# Mutating an antibody Fv against a TetR/AcrR family regulator

The target is a TetR/AcrR family transcriptional regulator from Eubacteriales, possibly a single domain of it: MEAASYHHGNLKNELIEAGIQLINQDGAENFSLRKVAMKCKVSHAAPYKHFKNKEQLLSEMKNFVISKFMDNLEAVVPSHESSSILVDLGIAYIGFFIDNPQYFYFLFSQEVFDLKITVTDGGLTHSDFGPFELFRKTAEEYMTKVELNQSSFSRNIITMWAAVHGLASIFATKHVEYSGDRNVFIREILEQNIVLN

The starting binder is an antibody Fv with a heavy and a light variable domain: VH: EVQLVQSGAEVKKPGESLKISCKASGYSSTNFLIGWVRQMPGKGLEWMGIIFFSNSGTRYSPSFQGQVTISADKSISTAYLQWSSLKASDTAMYYCARVDYVRGLHDYWGQGTLVTVSS VL: DIQMTQSPSSLSASVGDRVTITCQASQDLYFGVNWYQQKPGKAPKLLIYDSDKLQTGVPSRFSGSGSGTDFTLTISSLQPEDIATYYCQQGSILLPPTFGQGTKVEIK

Computed backbone of the complex, before any changes:
């Protein structure tokens, strides 16, 4: 690693990425700032310049992954108002985790993932999980535009989320592999199954 | 703290080109969304368009499509609003604002750039 | 496009008065509205988001309510520093966001 030290200018992000790899390998119980420093080949004191403790590092790791995921989803939206916006968001969702399976393992692990969605008479409760909130608001707006009954919104959103998340899970974890064009196959699934009634 | 700093006031003649800027700072992410809002003298706020720095994608209000160009330089966290040929009716205050896309709101605003177009 | 119509276009009130500004959308808004304050010579500031949620640092005399097509901004006890124009705004993801035409608030 003849040039490893010249990455030092973004050490905080290197520590975060190393932390994600370590927590995926060893679990939260065996995760430590010292082990992250060792993986990055820096002094054991170096991480403390950026993080007060393990809990702050874990929080920063979660925020880092969520931010990258949000950027990927938001990149879909600048196209014109398209009848395919929900399918396009679903493809971006699934593709992100196919390309970054380490982020899927980390973000949706029991130690990290704490999203709770409650269905009430007034609809779905607001959550702090930005990727779900983007999807929910986009879906609600689309269903309003095509004049669906609001009584179906929660059911449709939960169904669409389950389908998209399930596909992300089985492809990112390699429980399903597809020998042809994977993106075409996923689009076909979503187009036939992102159904609004 | 997010801050948006706009370029200074401009006095122009009809037919001249103009490019005004909005520099963002205090963002923790390298990707962000900037919207442009026009306020004609004595009038209300008019949404013009938005730029997504992640892919340089733009979305315009129908009233402004083809009338202005929104662009960005991600390397210096700067968005631009540009006219190829100014009209007297372009005389207005122009604000940039950070957009929270999911909530559909404008939570931080630049100080404004006054553009005056007169012969 | 979703049109947002505010009422009244202007008003004058005394310090301590309850002030109510309404905003009507041309179609149902399940995602609500945001409210902005623009003091004379200043950039707008966000007051209320998602119809009824108070932005950090905004005095509690400001409140928002409404759903569907009808939304309200209320100032429970008008103060001299509340002289401003107030705008509602819908934040569509699929359609361009739009502002109401504004309501100018003055002190008698």
């Amino acid at each position: 690693m003849e040039a490893a030290s010249y990455h030092h200018g973004n050490l905080k992000n290197e520590l975060i990425e190393a932390g994600i790899q370590l927590i995926n390998q060893d679990g939260a119980e065996n995760f430590s700032l010292r082990k992250v420093a060792m993986k990055c080949k820096v002094s054991h004191a170096a991480p403390y310049k950026h993080f007060k403790n393990k809990e702050q590092l874990l929080s920063e790791m979660k925020n880092f992954v969520i931010s990258k995921f949000m950027d990927n989803l938001e990149a879909v939206v600048p196209s014109h108002e398209s009848s395919s916006i929900l399918v396009d968001l679903g493809i971006a969702y699934i593709g992100f985790f196919i390309d970054n399976p380490q982020y899927f393992y980390f973000l949706f692990s029991q130690e990290v993932f704490d999203l709770k969605i409650t269905v009430t008479d007034g609809g779905l409760t607001h959550s702090d999980f930005g990727p779900f909130e983007l999807f929910r608001k986009t879906a609600e707006e689309y269903m309003t535009k095509v004049e669906l009954n609001q009584s179906s919104f929660s059911r449709n959103i939960i169904t669409m989320w389950a389908a998209v998340h399930g596909l992300a899970s089985i492809f990112a974890t390699k429980h399903v592999e597809y020998s042809g064009d994977r993106n075409v196959f996923i689009r076909e699934i979503l187009e036939q199954n992102i159904v609004l009634n | 703290e997010v801050q948006l700093v706009q370029s200074g006031a401009e006095v122009k003649k009809p037919g001249e080109s103009l490019k005004i800027s909005c520099k963002a700072s205090g963002y923790s992410s390298t990707n962000f969304l900037i919207g442009w809002v026009r306020q004609m003298p004595g009038k209300g706020l008019e949404w013009m368009g938005i730029i997504f720095f992640s892919n340089s994608g733009t979305r315009y209000s129908p009233s402004f499509q083809g009338q202005v160009t929104i662009s960005a330089d991600k390397s210096i966290s700067t968005a631009y609003l540009q006219w190829s040929s100014l009209k007297a009716s372009d005389t207005a205050m122009y604000y940039c604002a950070r957009v929270d896309y999911v909530r559909g709101l404008h939570d931080y605003w630049g100080q404004g750039t006054l553009v005056t177009v007169s012969s | 496009d979703i049109q947002m119509t505010q009422s009244p276009s202007s008003l004058s009130a005394s310090v301590g008065d309850r002030v109510t500004i309404t905003c009507q959308a041309s179609q149902d808004l399940y995602f609500g509205v945001n409210w902005y304050q623009q003091k004379p010579g200043k950039a707008p500031k966000l007051l209320i988001y998602d119809s009824d949620k108070l932005q950090t640092g905004v005095p509690s005399r400001f409140s928002g309510s409404g759903s569907g097509t009808d939304f309200t901004l209320t100032i429970s006890s008008l103060q001299p520093e509340d002289i401003a124009t107030y705008y509602c705004q819908q934040g569509s993801i699929l359609l361009p966001p739009t502002f109401g035409q504004g309501t100018k608030v003055e002190i008698k």

Residues are numbered sequentially along each chain. The site is largely helical and mixes hydrophobic with charged side chains. Heavy F52 rests on target E74 and P78, while heavy Y101 and V102 together cover target V77, E133, L134 and K137. From the light chain, Y30 and F31 lie against target E140, E141 and T144, and residues 92 to 94 hydrogen bond to target E141.

Nothing here has been measured: all structures and mutational effects are computed predictions. Each mutant is built on the current lead, initially the starting binder, and compared with it.

## Heavy S29F

Heavy S29, in CDR-H1, only grazes target S67. Following S29F, the binder is predicted to bind much less tightly, and the mutation is dropped. The mutant has no reliable placement on the target. A phenyl ring may be too large for a loop position suited to a small polar residue.

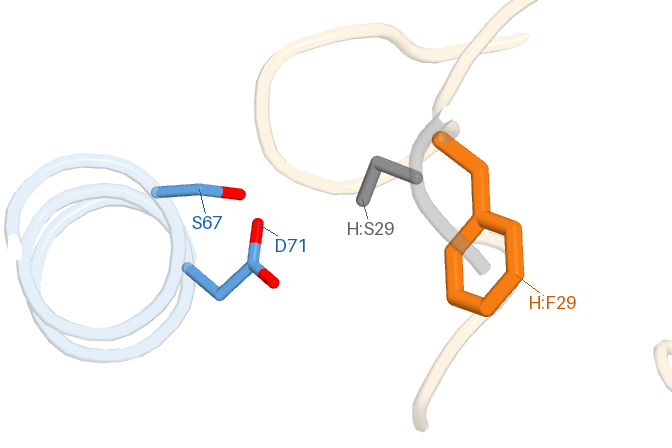
Heavy S29F laid onto the earlier design's pose near target S67 and D71, with the old side chain gray, the new one orange and target residues blue. Each close-up shows one of several predicted models, with close polar atoms joined by dashes; the text goes by what most predictions agree on, which may be fewer bonds.

## Heavy T58W

Heavy T58, in CDR-H2, makes marginal contact with target P78. The predicted interface for T58W is far worse than that of the current lead, which stays. No dependable pose emerges. With so little target contact at stake, the bulky indole may be disturbing the binder's own loop.

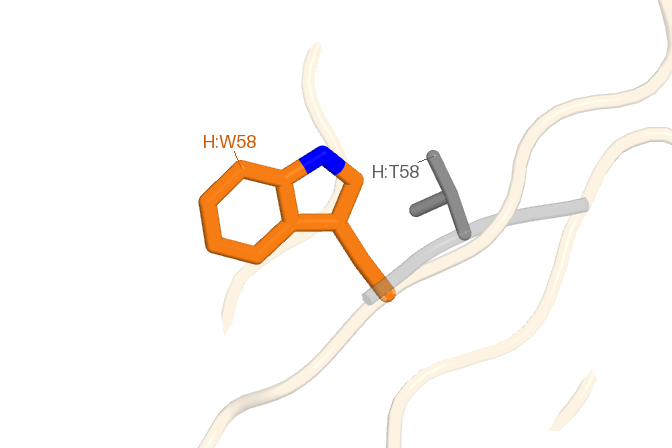
Heavy T58W, with no target residue close enough to draw.

## Light L95K

Light L95, in CDR-L3, brushes target E141. With L95K, the modelled hold on the target loosens sharply, so leucine remains. Lysine could in principle pair with the glutamate, but the complex becomes too uncertain to show contacts. A long, charged side chain may fit poorly in this part of the loop.

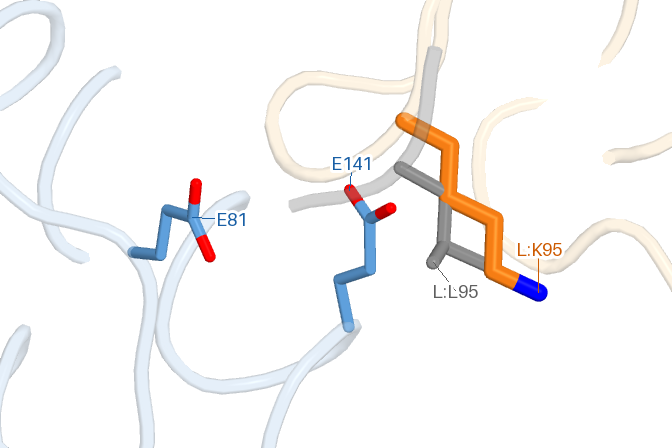
Light L95K with target E81 and E141.

## Heavy R59F

Heavy R59, in CDR-H2, just reaches target P78. After R59F, the binder is expected to bind less tightly, and the current lead is retained. The phenylalanine finds no consistent partner, although light Y30 gains contact with target Q150. These contacts do not explain the decline.

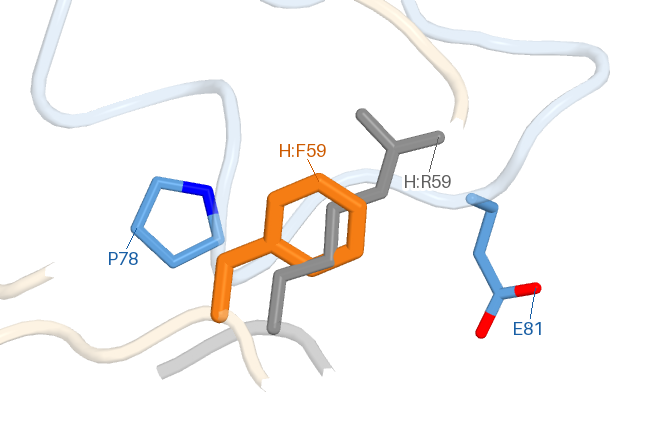
Heavy R59F with target P78 and E81.

## Heavy Y101A + light I93P

Heavy Y101, in CDR-H3, packs against target V77 and L134. Light I93, in CDR-L3, contacts target V77, K137 and T138, and its backbone hydrogen bonds to target E141. The double mutant's computed interface is far worse than the current lead's, and both mutations are discarded.

Its position on the target is unresolved. Alanine removes most of a packing surface, while proline lacks a backbone NH and restricts the loop. Either could be responsible.

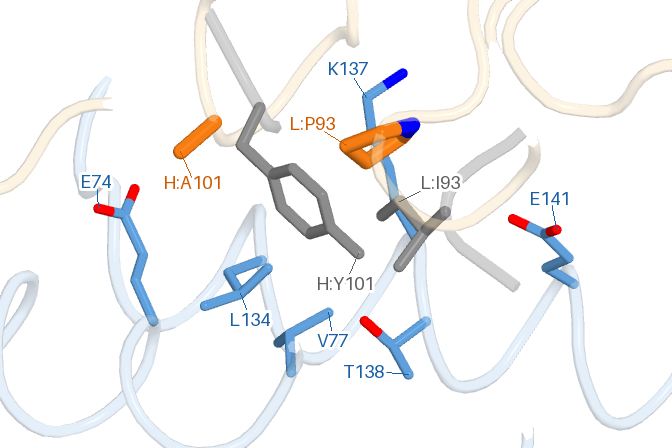
Heavy Y101A + light I93P laid onto the earlier design's pose, with target E74, V77, L134, K137, T138 and E141.

## Heavy G57L + light L94Y

Heavy G57, in CDR-H2, skims target P78. Light L94, in CDR-L3, nestles against target I85, E141 and Y142, with a backbone hydrogen bond to E141. With this pair, the predicted hold weakens greatly, and neither mutation is kept.

No trustworthy arrangement is found. Leucine may strain a turn that needs glycine, or tyrosine may overfill the space around light 94; this mutant cannot separate the two.

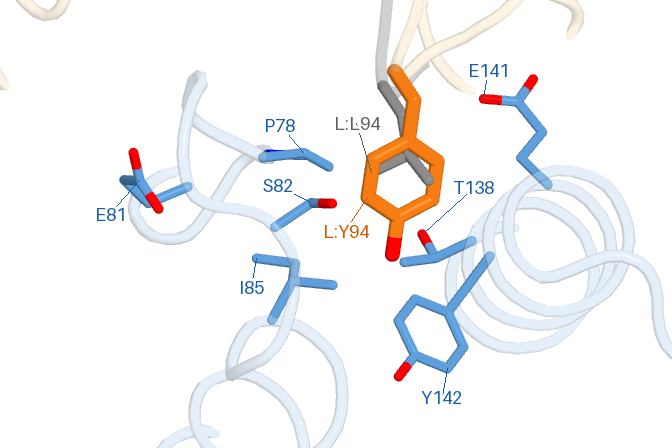
Light L94Y with target P78, E81, S82, I85, T138, E141 and Y142.

## Heavy N55L

Heavy N55, in CDR-H2, lightly touches target A75. Following N55L, binding is predicted to be much weaker, so asparagine stays. The mutant cannot be placed with confidence. Leucine is similar in size but has no side-chain hydrogen bonding capacity, which suggests that the amide matters here.

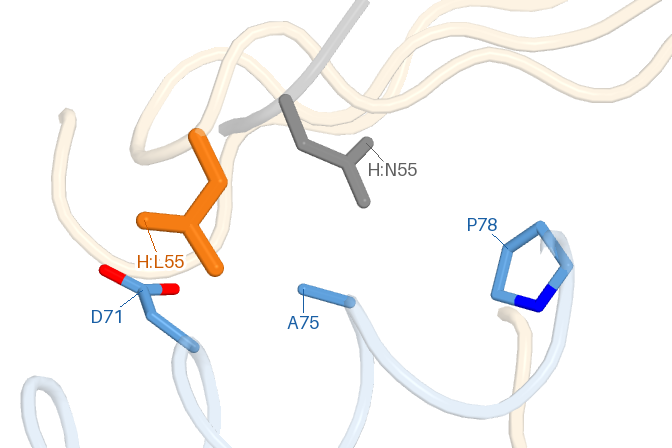
Heavy N55L with target D71, A75 and P78.

## Light Y30L + F31L

In CDR-L1, light Y30 lies on target E140 and T144, and light F31 on target E141. The modelled interface for the two leucines is worse than that of the current lead, which keeps its rings. The mutant's pose is uncertain. Flat aromatic faces may cover these polar side chains better than leucine does, though the loss cannot be assigned to either position.

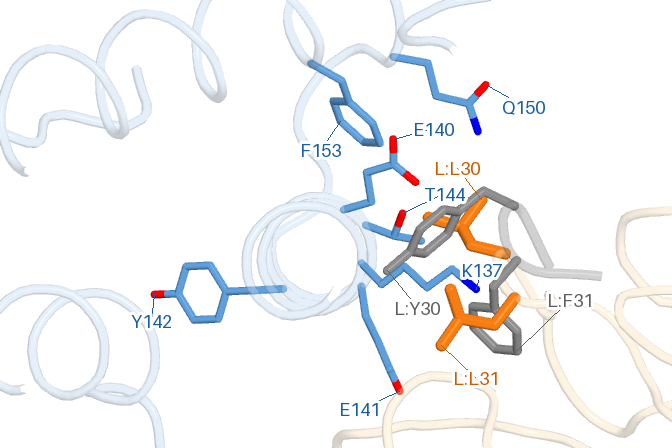
Light Y30L + F31L with target K137, E140, E141, Y142, T144, Q150 and F153.

## Light L94G

This mutation removes the light L94 side chain from its place among target I85, E141 and Y142. With L94G, the computed hold slackens greatly, and leucine is retained. No convincing pose remains. Glycine can still form a backbone hydrogen bond, so lost hydrophobic packing or added loop flexibility is the likely cause.

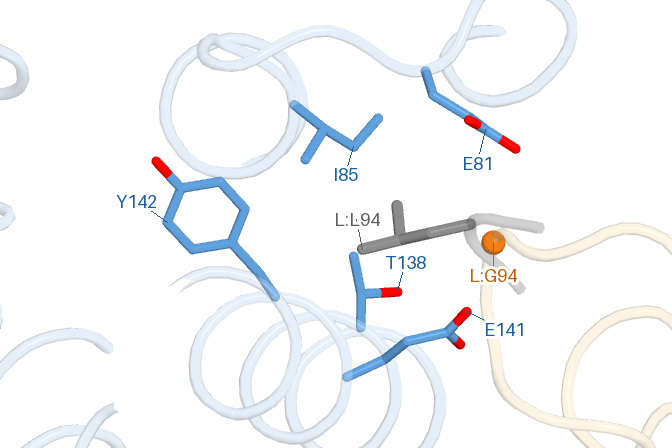
Light L94G laid onto the earlier design's pose, with target E81, I85, T138, E141 and Y142.

## Light L95G

Light L95 has only its glancing contact with target E141. Following L95G, the binder is predicted to bind more tightly, and this mutant becomes the current lead.

The glycine itself still contributes little contact. Elsewhere, heavy V102 gains a backbone hydrogen bond to target K137, light F31 packs against that lysine, and light Y30 reaches target Q150. Taken with L95K, this suggests that position 95 benefits from less bulk or more backbone freedom, allowing the surrounding loops to settle.

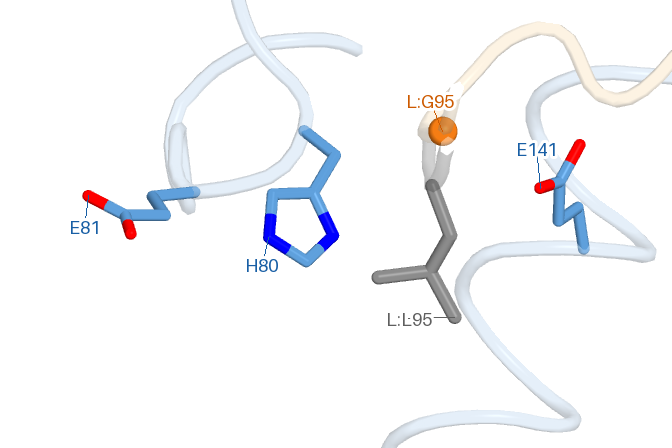
Light L95G with target H80, E81 and E141.

## Heavy G104Q

Heavy G104, in CDR-H3, sits at the fringe of target K137. The predicted interface for G104Q is about equal to that of the current lead, so glycine stays. The glutamine makes no lasting target contact. Heavy F52 gains packing on target P78 while light I93 loses it on target T138, changes that may offset each other.

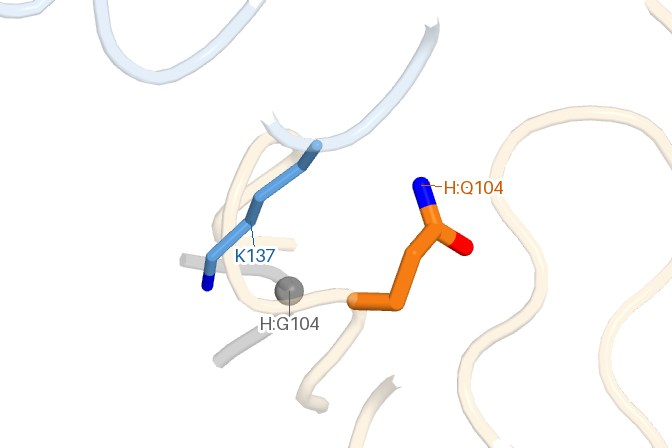
Heavy G104Q with target K137.

## Heavy L33H

Heavy L33, in CDR-H1, scarcely meets target E74. With L33H, the modelled hold tightens, and the mutation joins light L95G in the current lead.

The histidine hydrogen bonds to target E74, probably giving that carboxylate a more suitable neighbor than leucine. Heavy F52 and Y101 lose their packing on E74, and light I93 its packing on target T138. Meanwhile, heavy F52 and N55 settle against target P78 and A75, respectively.

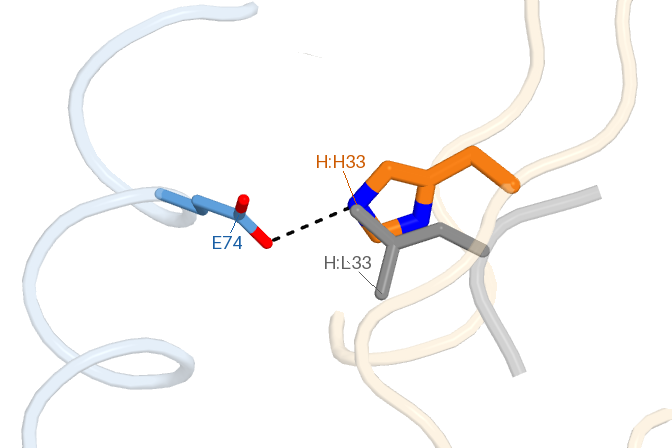
Heavy L33H with target E74.

## Light I93L

In the current lead, light I93 packs against target K137 and hydrogen bonds through its backbone to target E141. After I93L, the binder is expected to bind about as tightly, and isoleucine is retained.

Leucine preserves both interactions and adds target T138, while heavy H33, F52 and Y101 gain packing on target E74. The extra contacts bring no clear benefit, and the two similarly sized aliphatic residues appear interchangeable.

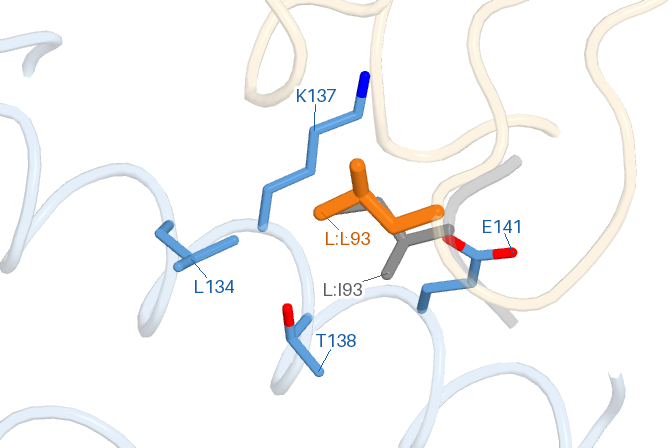
Light I93L with target L134, K137, T138 and E141.

## Light I93W

Here tryptophan replaces the same light I93, beside target K137 and E141. The computed interface for I93W is far worse than that of the current lead, and the mutation is rejected.

Tryptophan packs against target V77, L134 and T138, hydrogen bonds to T138 and keeps the backbone bond to E141. Heavy N31 also gains packing on target S67. However, the packing on target K137, shared by isoleucine and leucine, disappears. That loss or crowding by the indole may outweigh the new contacts.

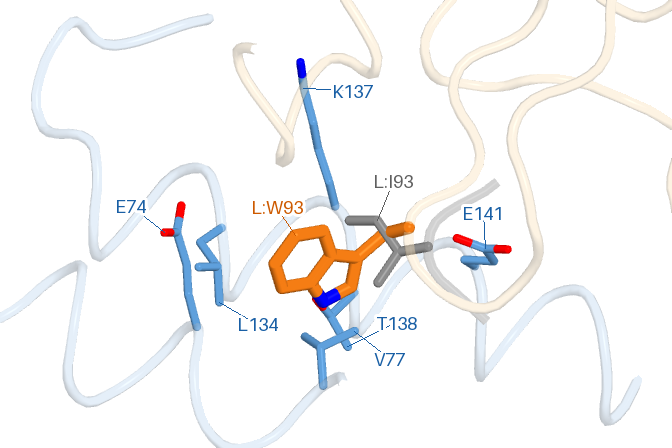
Light I93W with target E74, V77, L134, K137, T138 and E141.

## Heavy N31R + Y101L

Heavy N31, in CDR-H1, hydrogen bonds to target S67 and D71, and heavy Y101 now packs against target V77. With both mutations, the predicted hold tightens, and the double mutant becomes the current lead.

Arginine gives up those hydrogen bonds, lies along target M70 and D71, and forms a salt bridge with target E74. Leucine packs against target E74 and V77, while heavy H33 gains packing on E74 and heavy F52 on V77. Charge pairing and a snugger hydrophobic fit are both plausible, but neither mutation is tested alone.

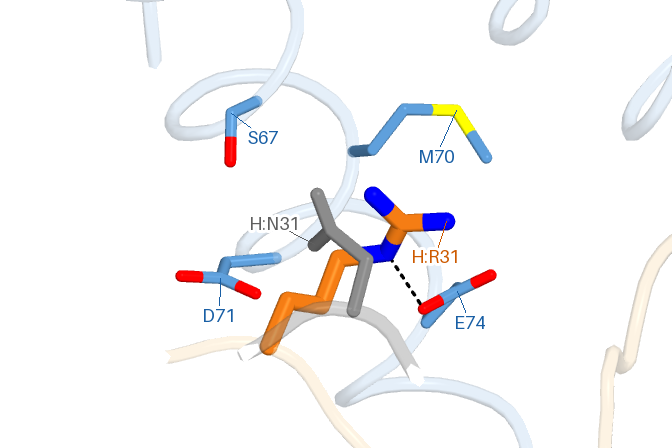
Heavy N31R with target S67, M70, D71 and E74.

## Heavy L101K

Heavy L101 rests against target E74 and V77. Following L101K, the binder is predicted to bind far less tightly, so leucine stays. Lysine only grazes both residues and forms no salt bridge with the glutamate. The position probably needs a substantial uncharged group against the valine, which tyrosine and leucine both supply.

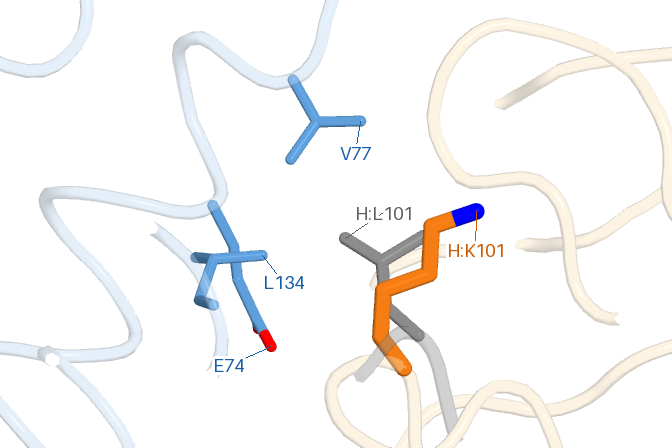
Heavy L101K with target E74, V77 and L134.

## Heavy R103K

Heavy R103, in CDR-H3, has fleeting contact with target K137. The modelled interface for R103K is about equal to that of the current lead, which keeps arginine. Lysine is just as peripheral and carries the same charge, probably leaving little for the target to distinguish.

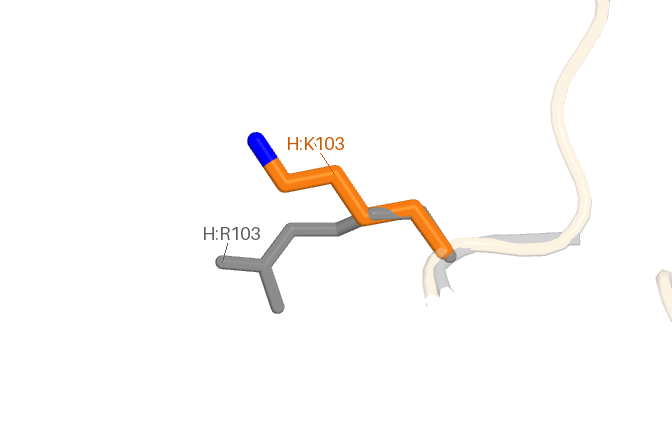
Heavy R103K, with no target residue near enough to draw.

## Heavy N31R + L33H + Y101L + light L95G

The best design overall combines these mutations: VH: EVQLVQSGAEVKKPGESLKISCKASGYSSTRFHIGWVRQMPGKGLEWMGIIFFSNSGTRYSPSFQGQVTISADKSISTAYLQWSSLKASDTAMYYCARVDLVRGLHDYWGQGTLVTVSS VL: DIQMTQSPSSLSASVGDRVTITCQASQDLYFGVNWYQQKPGKAPKLLIYDSDKLQTGVPSRFSGSGSGTDFTLTISSLQPEDIATYYCQQGSILGPPTFGQGTKVEIK

It is predicted to bind far better than the starting Fv, with moderate confidence in the modelled interface.

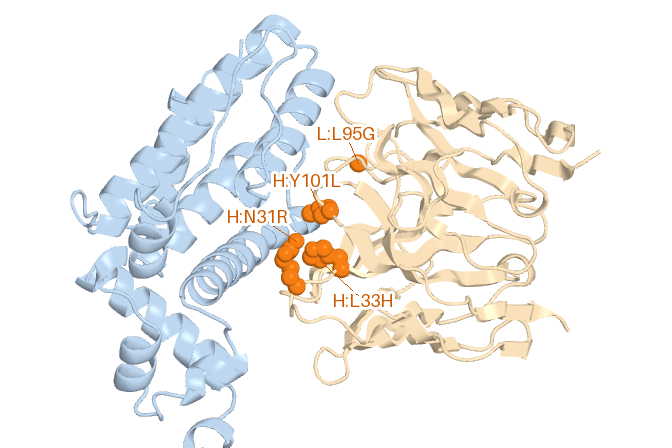
The whole final complex, with the target pale blue, the binder pale orange and side chains that differ from the start as orange spheres.

## What the target asks of a binder

On the heavy side, the predictions favor polar partners for target E74: histidine at 33 for a hydrogen bond, and arginine at 31 for a salt bridge, the latter tested only alongside leucine at 101. Hydrophobic heavy F52 and L101 cover target V77, with F52 extending to P78. Heavy N55 hydrogen bonds to the backbone of target A75. Heavy V102 packs against target E133 and L134, with a backbone bond to K137.

On the light side, CDR-L3 carries the hydrogen bonds, from G91 to target K137 and from residues 92 to 94 to target E141. The predictions favor isoleucine or leucine at 93, leucine at 94 against target I85 and Y142, and glycine at 95. They also favor keeping the aromatic pair, light Y30 on target E140, Q150 and F153, and light F31 on target K137 and E141.

They disfavor large hydrophobic replacements at the lightly engaged heavy positions 29, 55, 58 and 59, tryptophan at light 93, and removal of the light 94 side chain. Lysine is also one to avoid at light 95 and heavy 101, where a nearby target glutamate is not enough to make a positive charge useful.